Scientist: The target is the outer-membrane lipoprotein LolB from Betaproteobacteria: MIAPSAGLLRTLRRSAGLTASFVLLAGCAAPKMPTAPGVDSWNGRLALSVDSNPPQSYAAGFDLHGTPQAGELLLATPLGTTLATVSWVPGRAEMVQGDQTTRRQSLSELSTDIGGATVPVAALFDWLNGQATEVDGWQADLSRHAEGKITARRTVPLPKAELRLIFQP

The starting minibinder is: GDDDDDGSSSSAVAAMRAMFMRYFYEYDDDEALEQLFEFFYDLFGDDNPEALEELYEELLRARQ

In silico complex, binder last:
Amino acid sequence: MIAPSAGLLRTLRRSAGLTASFVLLAGCAAPKMPTAPGVDSWNGRLALSVDSNPPQSYAAGFDLHGTPQAGELLLATPLGTTLATVSWVPGRAEMVQGDQTTRRQSLSELSTDIGGATVPVAALFDWLNGQATEVDGWQADLSRHAEGKITARRTVPLPKAELRLIFQP
Amino acid sequence: GDDDDDGSSSSAVAAMRAMFMRYFYEYDDDEALEQLFEFFYDLFGDDNPEALEELYEELLRARQ
Repeated sequence: MIAPSAGLLRTLRRSAGLTASFVLLAGCAAPKMPTAPGVDSWNGRLALSVDSNPPQSYAAGFDLHGTPQAGELLLATPLGTTLATVSWVPGRAEMVQGDQTTRRQSLSELSTDIGGATVPVAALFDWLNGQATEVDGWQADLSRHAEGKITARRTVPLPKAELRLIFQP
Repeated sequence: GDDDDDGSSSSAVAAMRAMFMRYFYEYDDDEALEQLFEFFYDLFGDDNPEALEELYEELLRARQ
């Protein structure tokens, strides 16, 4: 006898996935946002290392949409499971991470609360667009931007941090 | 560039190893582990391909 009940738990996940797919399309049927001109859309991979004690390091896929004033950032595991979503509009920013929701009045305030090095999410738009904006001690190396690669570093204040981005230019 | 033996190269390898190991133990499917390897190879393969390859092989051997 080899039939443990482990299959029951997996069945629930598979069924939910298929049904959610269809509902997502119907949910997107109330989109306020067309694919508007001037709205950036980027996807790729990132790695963040923070030279804290103990050291912290993270790698994730990302999807970034919108503008520095209003947008959305989705972070996913290498295999595509959602880790977090960050969204912002003028006057409000929100991060959903599992069961937890963090709300602040701005993306800047929200980034301060995420922990580790404070990554300037709004500056990502500049860097991805090939502009080496310096902010909050972060300096971006865009020498490989044409290859779809960005490295940004913060050496002060401590702890030191490094962000790598891979994207489609 | 030349090997900067000091903090930058070895620190970057250590960070890469820690990131990879965090995900490696969450998956036990060969296809998933190959996707994980490719994900990291895109991020670090230009700088440290051998370090990543050696880590992957080492972790596969240690898994029984």

Colleague: All structures and effects on binding here are computed, not measured, and reflect how a structure prediction model judges the interface.

Scientist: The first candidate swaps binder L to M at position 43 and D to E at 47. L43 sits against target R45, L46, A47 and I166 and makes a backbone hydrogen bond to R164, which D47 salt-bridges. Is that neutral?

Colleague: No, it's predicted to be detrimental. The salt bridge and neighbors remain, but the hydrogen bond goes and nearby packing loosens. Flexible methionine may seat the helix less firmly.

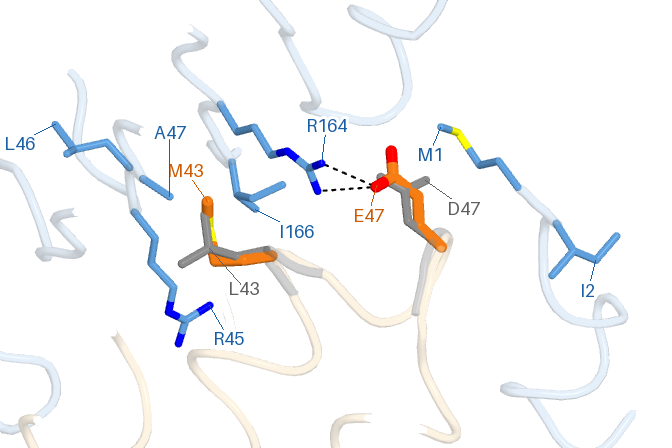
L to M at 43 and D to E at 47 near target R45, R164 and I166, with the old binder overlaid on the new pose (old side chains gray, new orange, target blue). Dashes in these pictures mark polar contacts in a single prediction; the text goes by what most predictions agree on, which may be fewer bonds.

Scientist: Evaluate Y to F at 27 and F to H at 44. The old residues rest on target L79 and on A47 and R164, respectively.

Colleague: It probably underperforms the template. F27 keeps its contact, but H44 hardly reaches its partners, and binder M19 loses several. A smaller, polar ring may underfill the site.

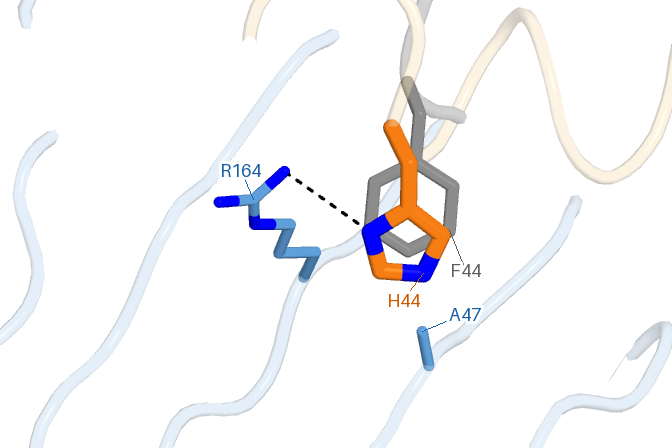
F to H at 44, with target A47 and R164.

Scientist: Would M to L at 19 and L to F at 43 leave binding unaffected? M19, in the first helix, spans target A47, S49 and S57 through A59.

Colleague: No, predicted binding drops. L19 no longer reaches A47 or S49, and binder D47 loses its salt bridge. Shorter reach at 19 or crowding at 43 could be responsible.

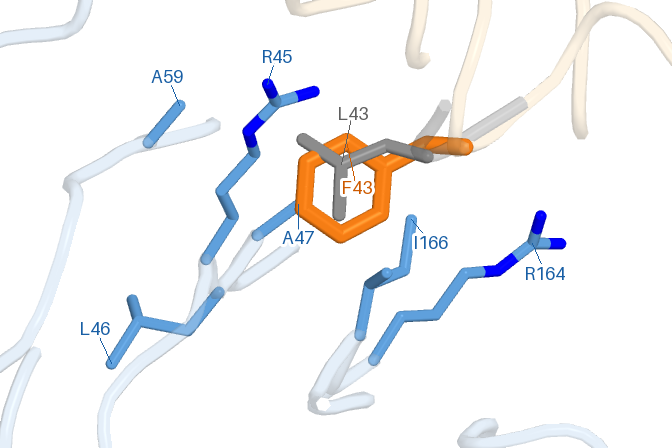
L to F at 43, with target R45, A47, R164 and I166.

Scientist: Do A to T at 18 and Y to N at 27 cost anything? A18 grazes target S57, and Y27 covers L79.

Colleague: No cost; predicted binding holds, and the template stays. T18 makes no lasting contact and N27 only brushes L79, so both positions look peripheral.

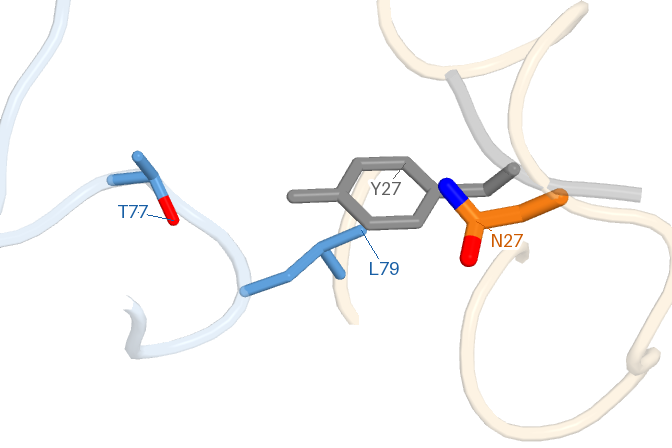
Y to N at 27, with target T77 and L79.

Scientist: Assess whether F to Y at 39 and L to I at 43 damage binding. F39 lies on target R45, A59 through G61 and P78, a helical turn from L43.

Colleague: They do; predicted binding suffers badly, and the binder can't be placed reliably. An added hydroxyl or branching near the backbone might disrupt a snug fit, but no contacts are available to tell.

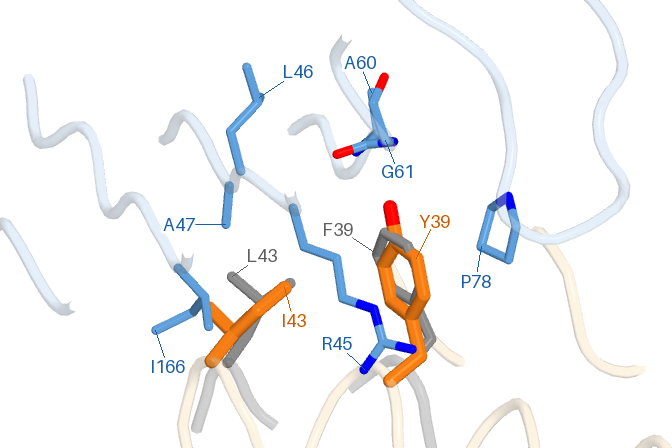
F to Y at 39 and L to I at 43, with target R45, A47, G61 and P78.

Scientist: Is it neutral to swap S to A at 8, Y to H at 23 and F to Y at 44? S8 is free, Y23 hydrogen-bonds to target A59's backbone and touches T77 and P78, and F44 meets A47 and R164.

Colleague: No, it's predicted to be beneficial, and this becomes the template. H23 retains only P78, Y44 keeps the same partners and A8 stays free. The contacts don't explain the gain, though alanine may steady the helix.

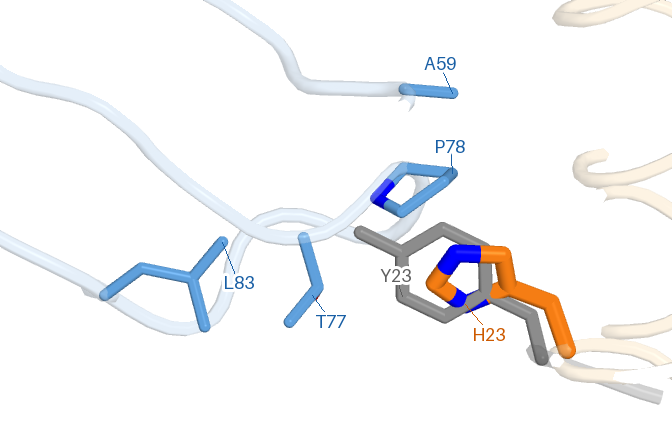
Y to H at 23, with target A59, T77 and P78.

Scientist: How do L to H at 33 and D to Y at 46 compare? L33 has no stable target contact, while D46, in a loop, salt-bridges target R144 and K149.

Colleague: They probably outperform the template, and both carry forward. H33 stays clear, while Y46 lies against R144 and K149 and hydrogen-bonds to T151. Those long side chains may suit a ring better than an opposite charge.

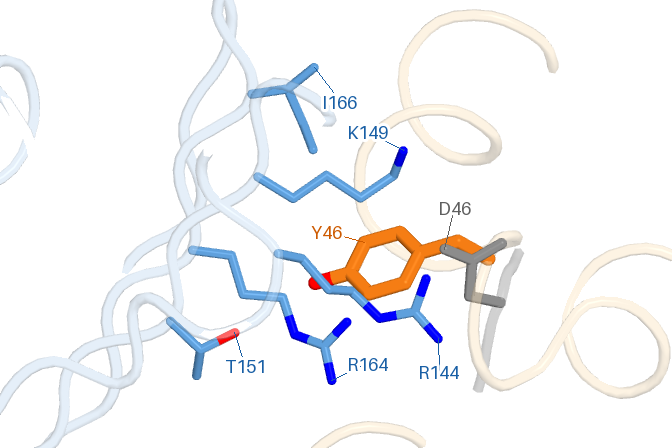
D to Y at 46, with target R144, K149 and T151.

Scientist: Is binding unaffected by A to Y at 8 and M to N at 19? A8 is free, and M19 covers target S57 through A59.

Colleague: No, it's expected to drop. Y8 hydrogen-bonds to target R153 and E162, and N19 to Y58's backbone, but contact with A59 goes. The new bonds may not repay the loss of methionine's nonpolar surface.

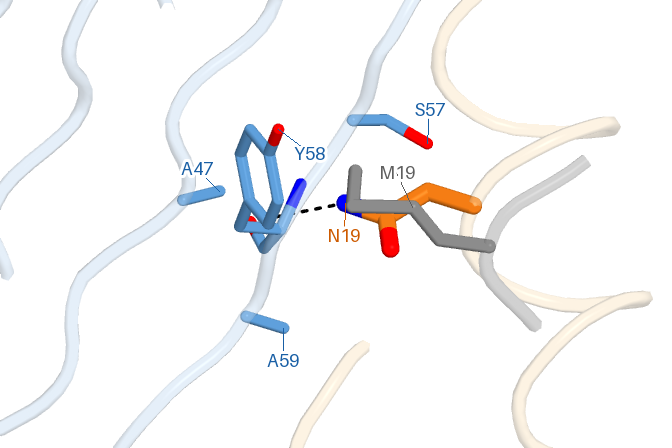
M to N at 19, with target S57, Y58 and A59.

Scientist: Is there a cost to A to T at 8 and L to H at 36? A8 has no partner; L36 leans on target P78 and L79.

Colleague: Yes, a large predicted loss. T8 skims target R153, H36 scarcely meets the loop, and binder H23 leaves P78. That greasy loop likely prefers a nonpolar partner.

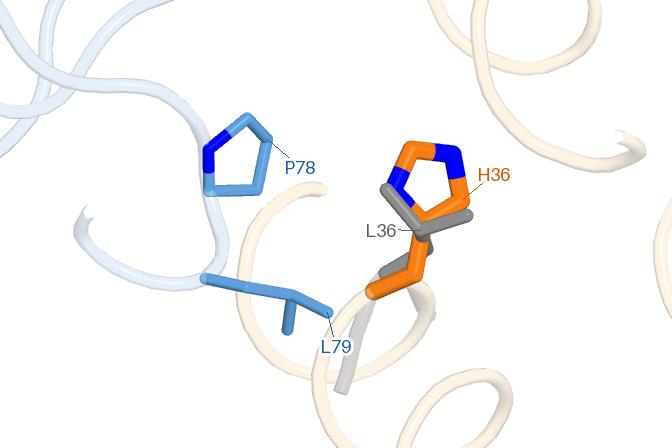
L to H at 36, with target P78 and L79.

Scientist: Assess Q to M at 35, F to L at 39 and L to F at 43. Q35 touches target L79, while F39 and L43 flank R45.

Colleague: Predicted binding suffers heavily. M35 and F43 keep their partners, but L39 loses target A60 and G61, and the binder shifts. Moving bulk from 39 to 43 may spoil the fit.

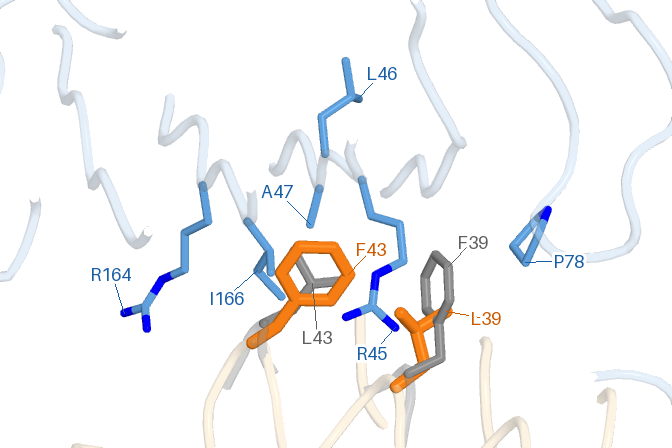
F to L at 39 and L to F at 43 near target R45, P78 and I166, with the old binder overlaid on the new pose.

Scientist: Are H to Q at 23, Y to D at 46 and E to D at 50 neutral? H23 touches target P78, Y46 meets R144, K149 and T151, and E50 is free.

Colleague: No, they're predicted to hurt. Q23 keeps P78 and D50 stays free. D46 regains its salt bridges but gives up T151 and sits near target E147, which may repel it.

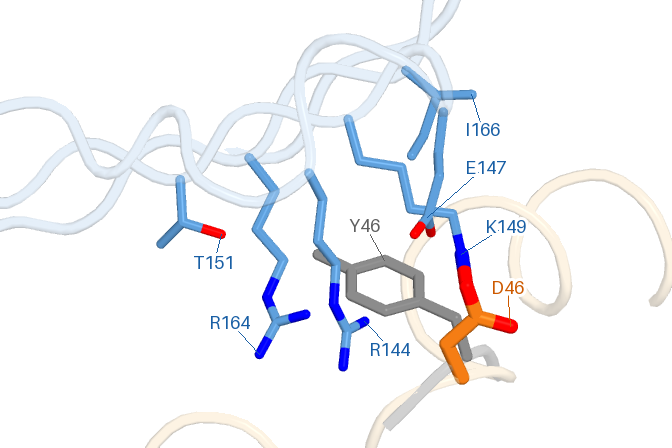
Y to D at 46, with target R144, E147 and K149.

Scientist: Evaluate A to S at 12 and F to M at 39. A12 brushes target E162 and R164; F39 covers R45, A60, G61 and P78.

Colleague: It probably falls far short of the template. S12 hydrogen-bonds to R164, and M39 picks up A59 but loses G61. A flat ring may fit best over glycine's exposed backbone.

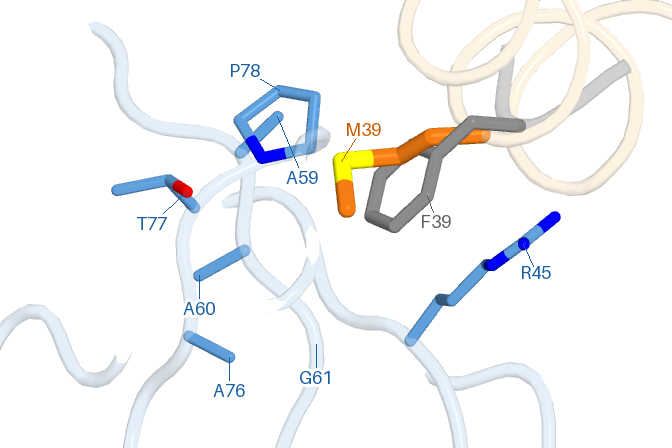
F to M at 39, with target R45, G61 and P78.

Scientist: Would Y to F at 44 and Y to D at 46 leave binding unchanged? Y44 contacts target A47 and R164, and Y46 lies along R144 and K149.

Colleague: No, predicted binding falls sharply. F44 keeps its partners, while D46 forms salt bridges but again neighbors target E147. That points toward 46, though the hydroxyl at 44 may matter too.

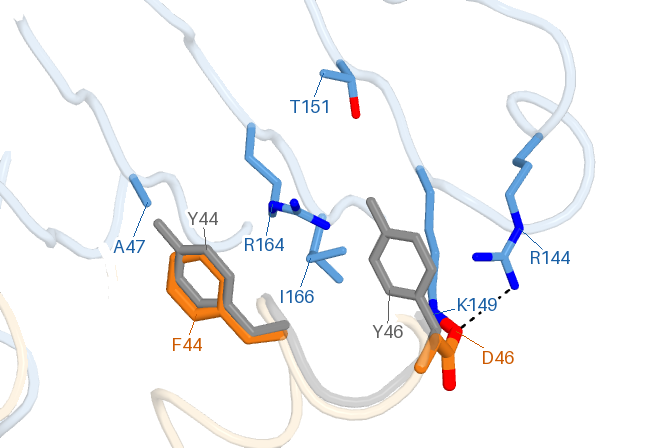
Y to F at 44 and Y to D at 46, with target A47, R144, K149 and R164.

Scientist: Do those same swaps cost anything alongside A to S at 8, which has no target partner?

Colleague: Yes, the prediction is a loss, though a smaller one. S8 stays free and the other contacts are similar, leaving the difference unexplained. Every return to D46 has lost ground, always alongside other swaps.

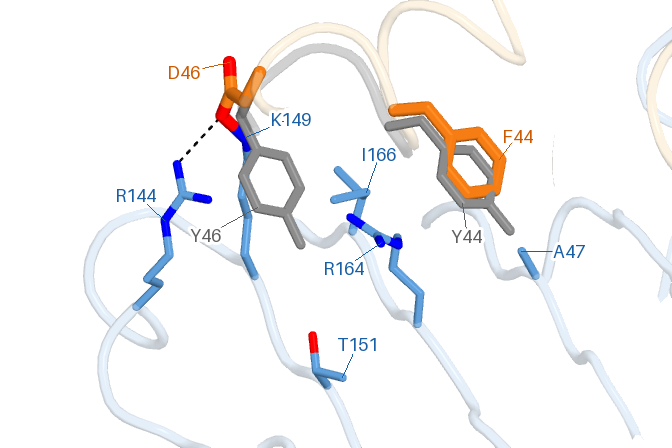
Y to D at 46 and Y to F at 44, with target A47, R144, K149 and R164.

Scientist: Assess whether S to R at 11 and N to H at 48 do damage. Neither old residue steadily contacts the target.

Colleague: They don't; predicted binding improves, making this the template. R11 reaches target D51, despite the positive K160 nearby. H48 grazes target R164, and binder Y46 now hydrogen-bonds to it. Either extension of the interface could help.

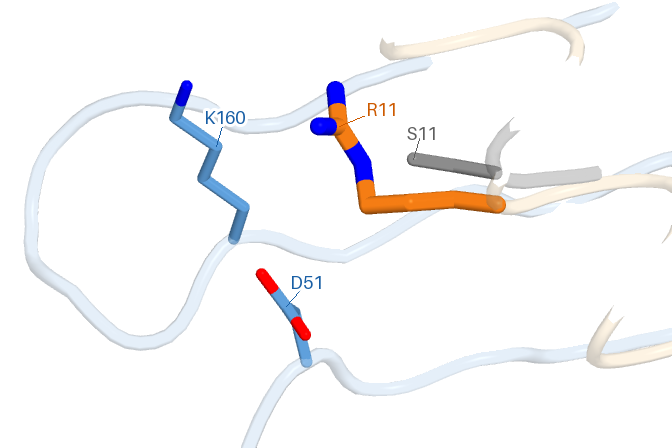
S to R at 11, with target D51 and K160.

Scientist: Are D to G at 2 and A to S at 12 neutral? D2 is free, and A12 skims target E162 and R164.

Colleague: Yes, neutral in the prediction, so neither is kept. G2 stays free, and S12 hydrogen-bonds to both residues, perhaps merely replacing water. This hints that methionine at 39 drove the earlier loss involving S12.

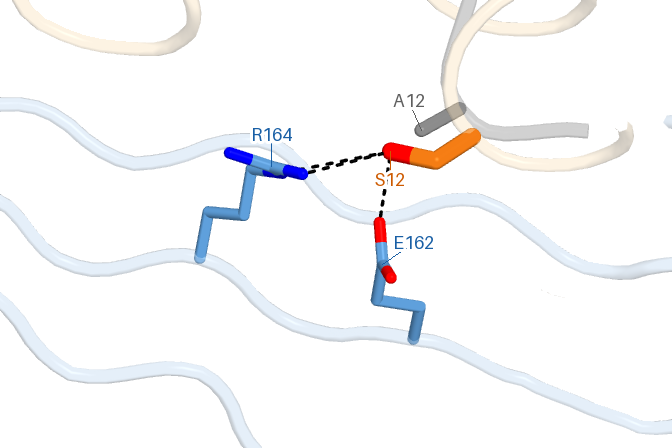
A to S at 12, with target E162 and R164.

Scientist: Evaluate A to E at 32, E to Q at 38 and L to Y at 43. A32 and E38 lightly touch target L79 and R45, respectively; L43 nestles between R45 and I166.

Colleague: It probably underperforms by a wide margin, with no dependable placement of the binder. Tyrosine may not fit where leucine does, but the swaps can't be separated.

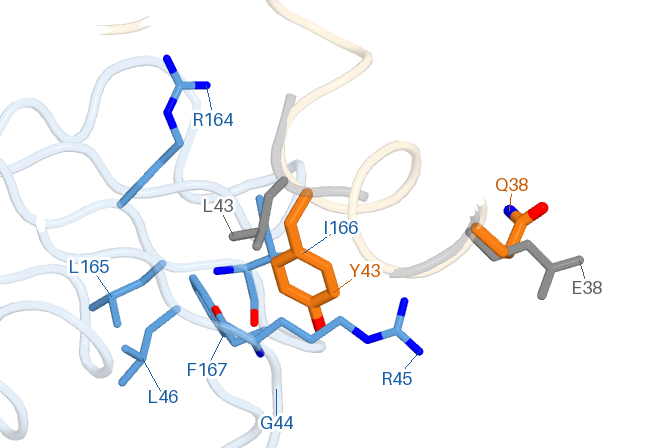
L to Y at 43 and E to Q at 38 near target R45, R164 and I166, with the variant overlaid on the earlier pose.

Scientist: Would R to I at 11 and D to F at 42 leave binding unaffected? R11 meets target D51, and D42 salt-bridges R45.

Colleague: No, modelled binding drops. I11 makes only glancing contacts, F42 touches R45 without the salt bridge, and binder L43 loses target I166. These sites may prefer complementary charges.

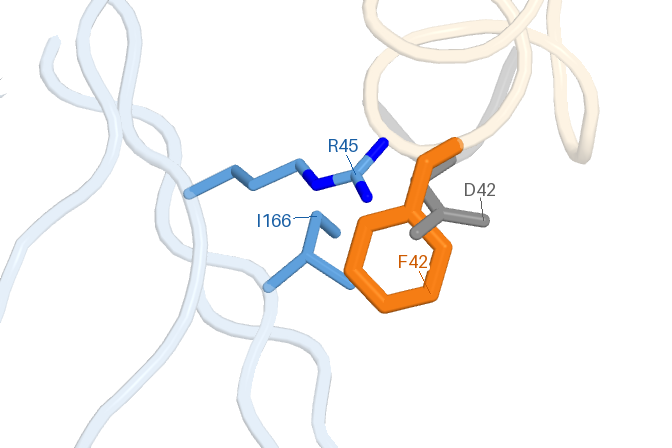
D to F at 42, with target R45 and I166.

Scientist: Which design is best overall?

Colleague: The template carrying A8, R11, H23, H33, Y44, Y46 and H48, predicted to bind far better than the start: GDDDDDGASSRAVAAMRAMFMRHFYEYDDDEAHEQLFEFFYDLYGYDHPEALEELYEELLRARQ

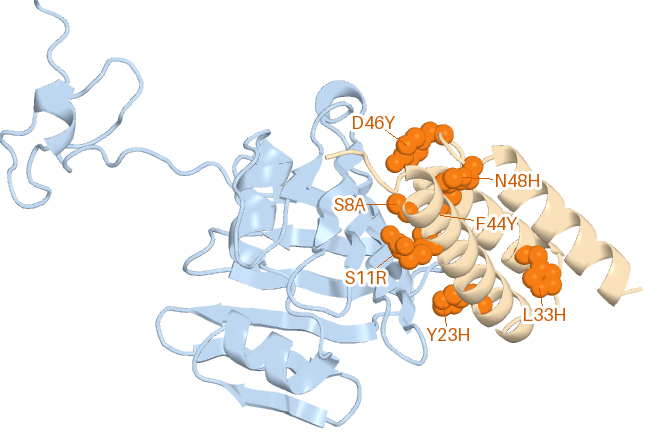
The final complex, with the target pale blue, the binder pale orange and changed side chains as orange spheres.

Scientist: What does this target want from a binder?

Colleague: The predictions favor nonpolar side chains fitted to its strands and adjoining loop: binder F39 over target A59 through G61, L43 between R45 and I166, M19 along S57 through A59, and L36 on P78 and L79. Around these, they favor binder tyrosines at 44 and 46, aspartates at 42 and 47 facing target R45 and R164, and arginine at 11 near D51. Positions 18 and 27 seem tolerant.

They disfavor reshaping 39 or 43, polar residues at 19 or 36, and aspartate at 46 near target E147. Swaps always came in groups, so individual credit is inferred, but extra hydrogen bonds never made up for disturbed packing.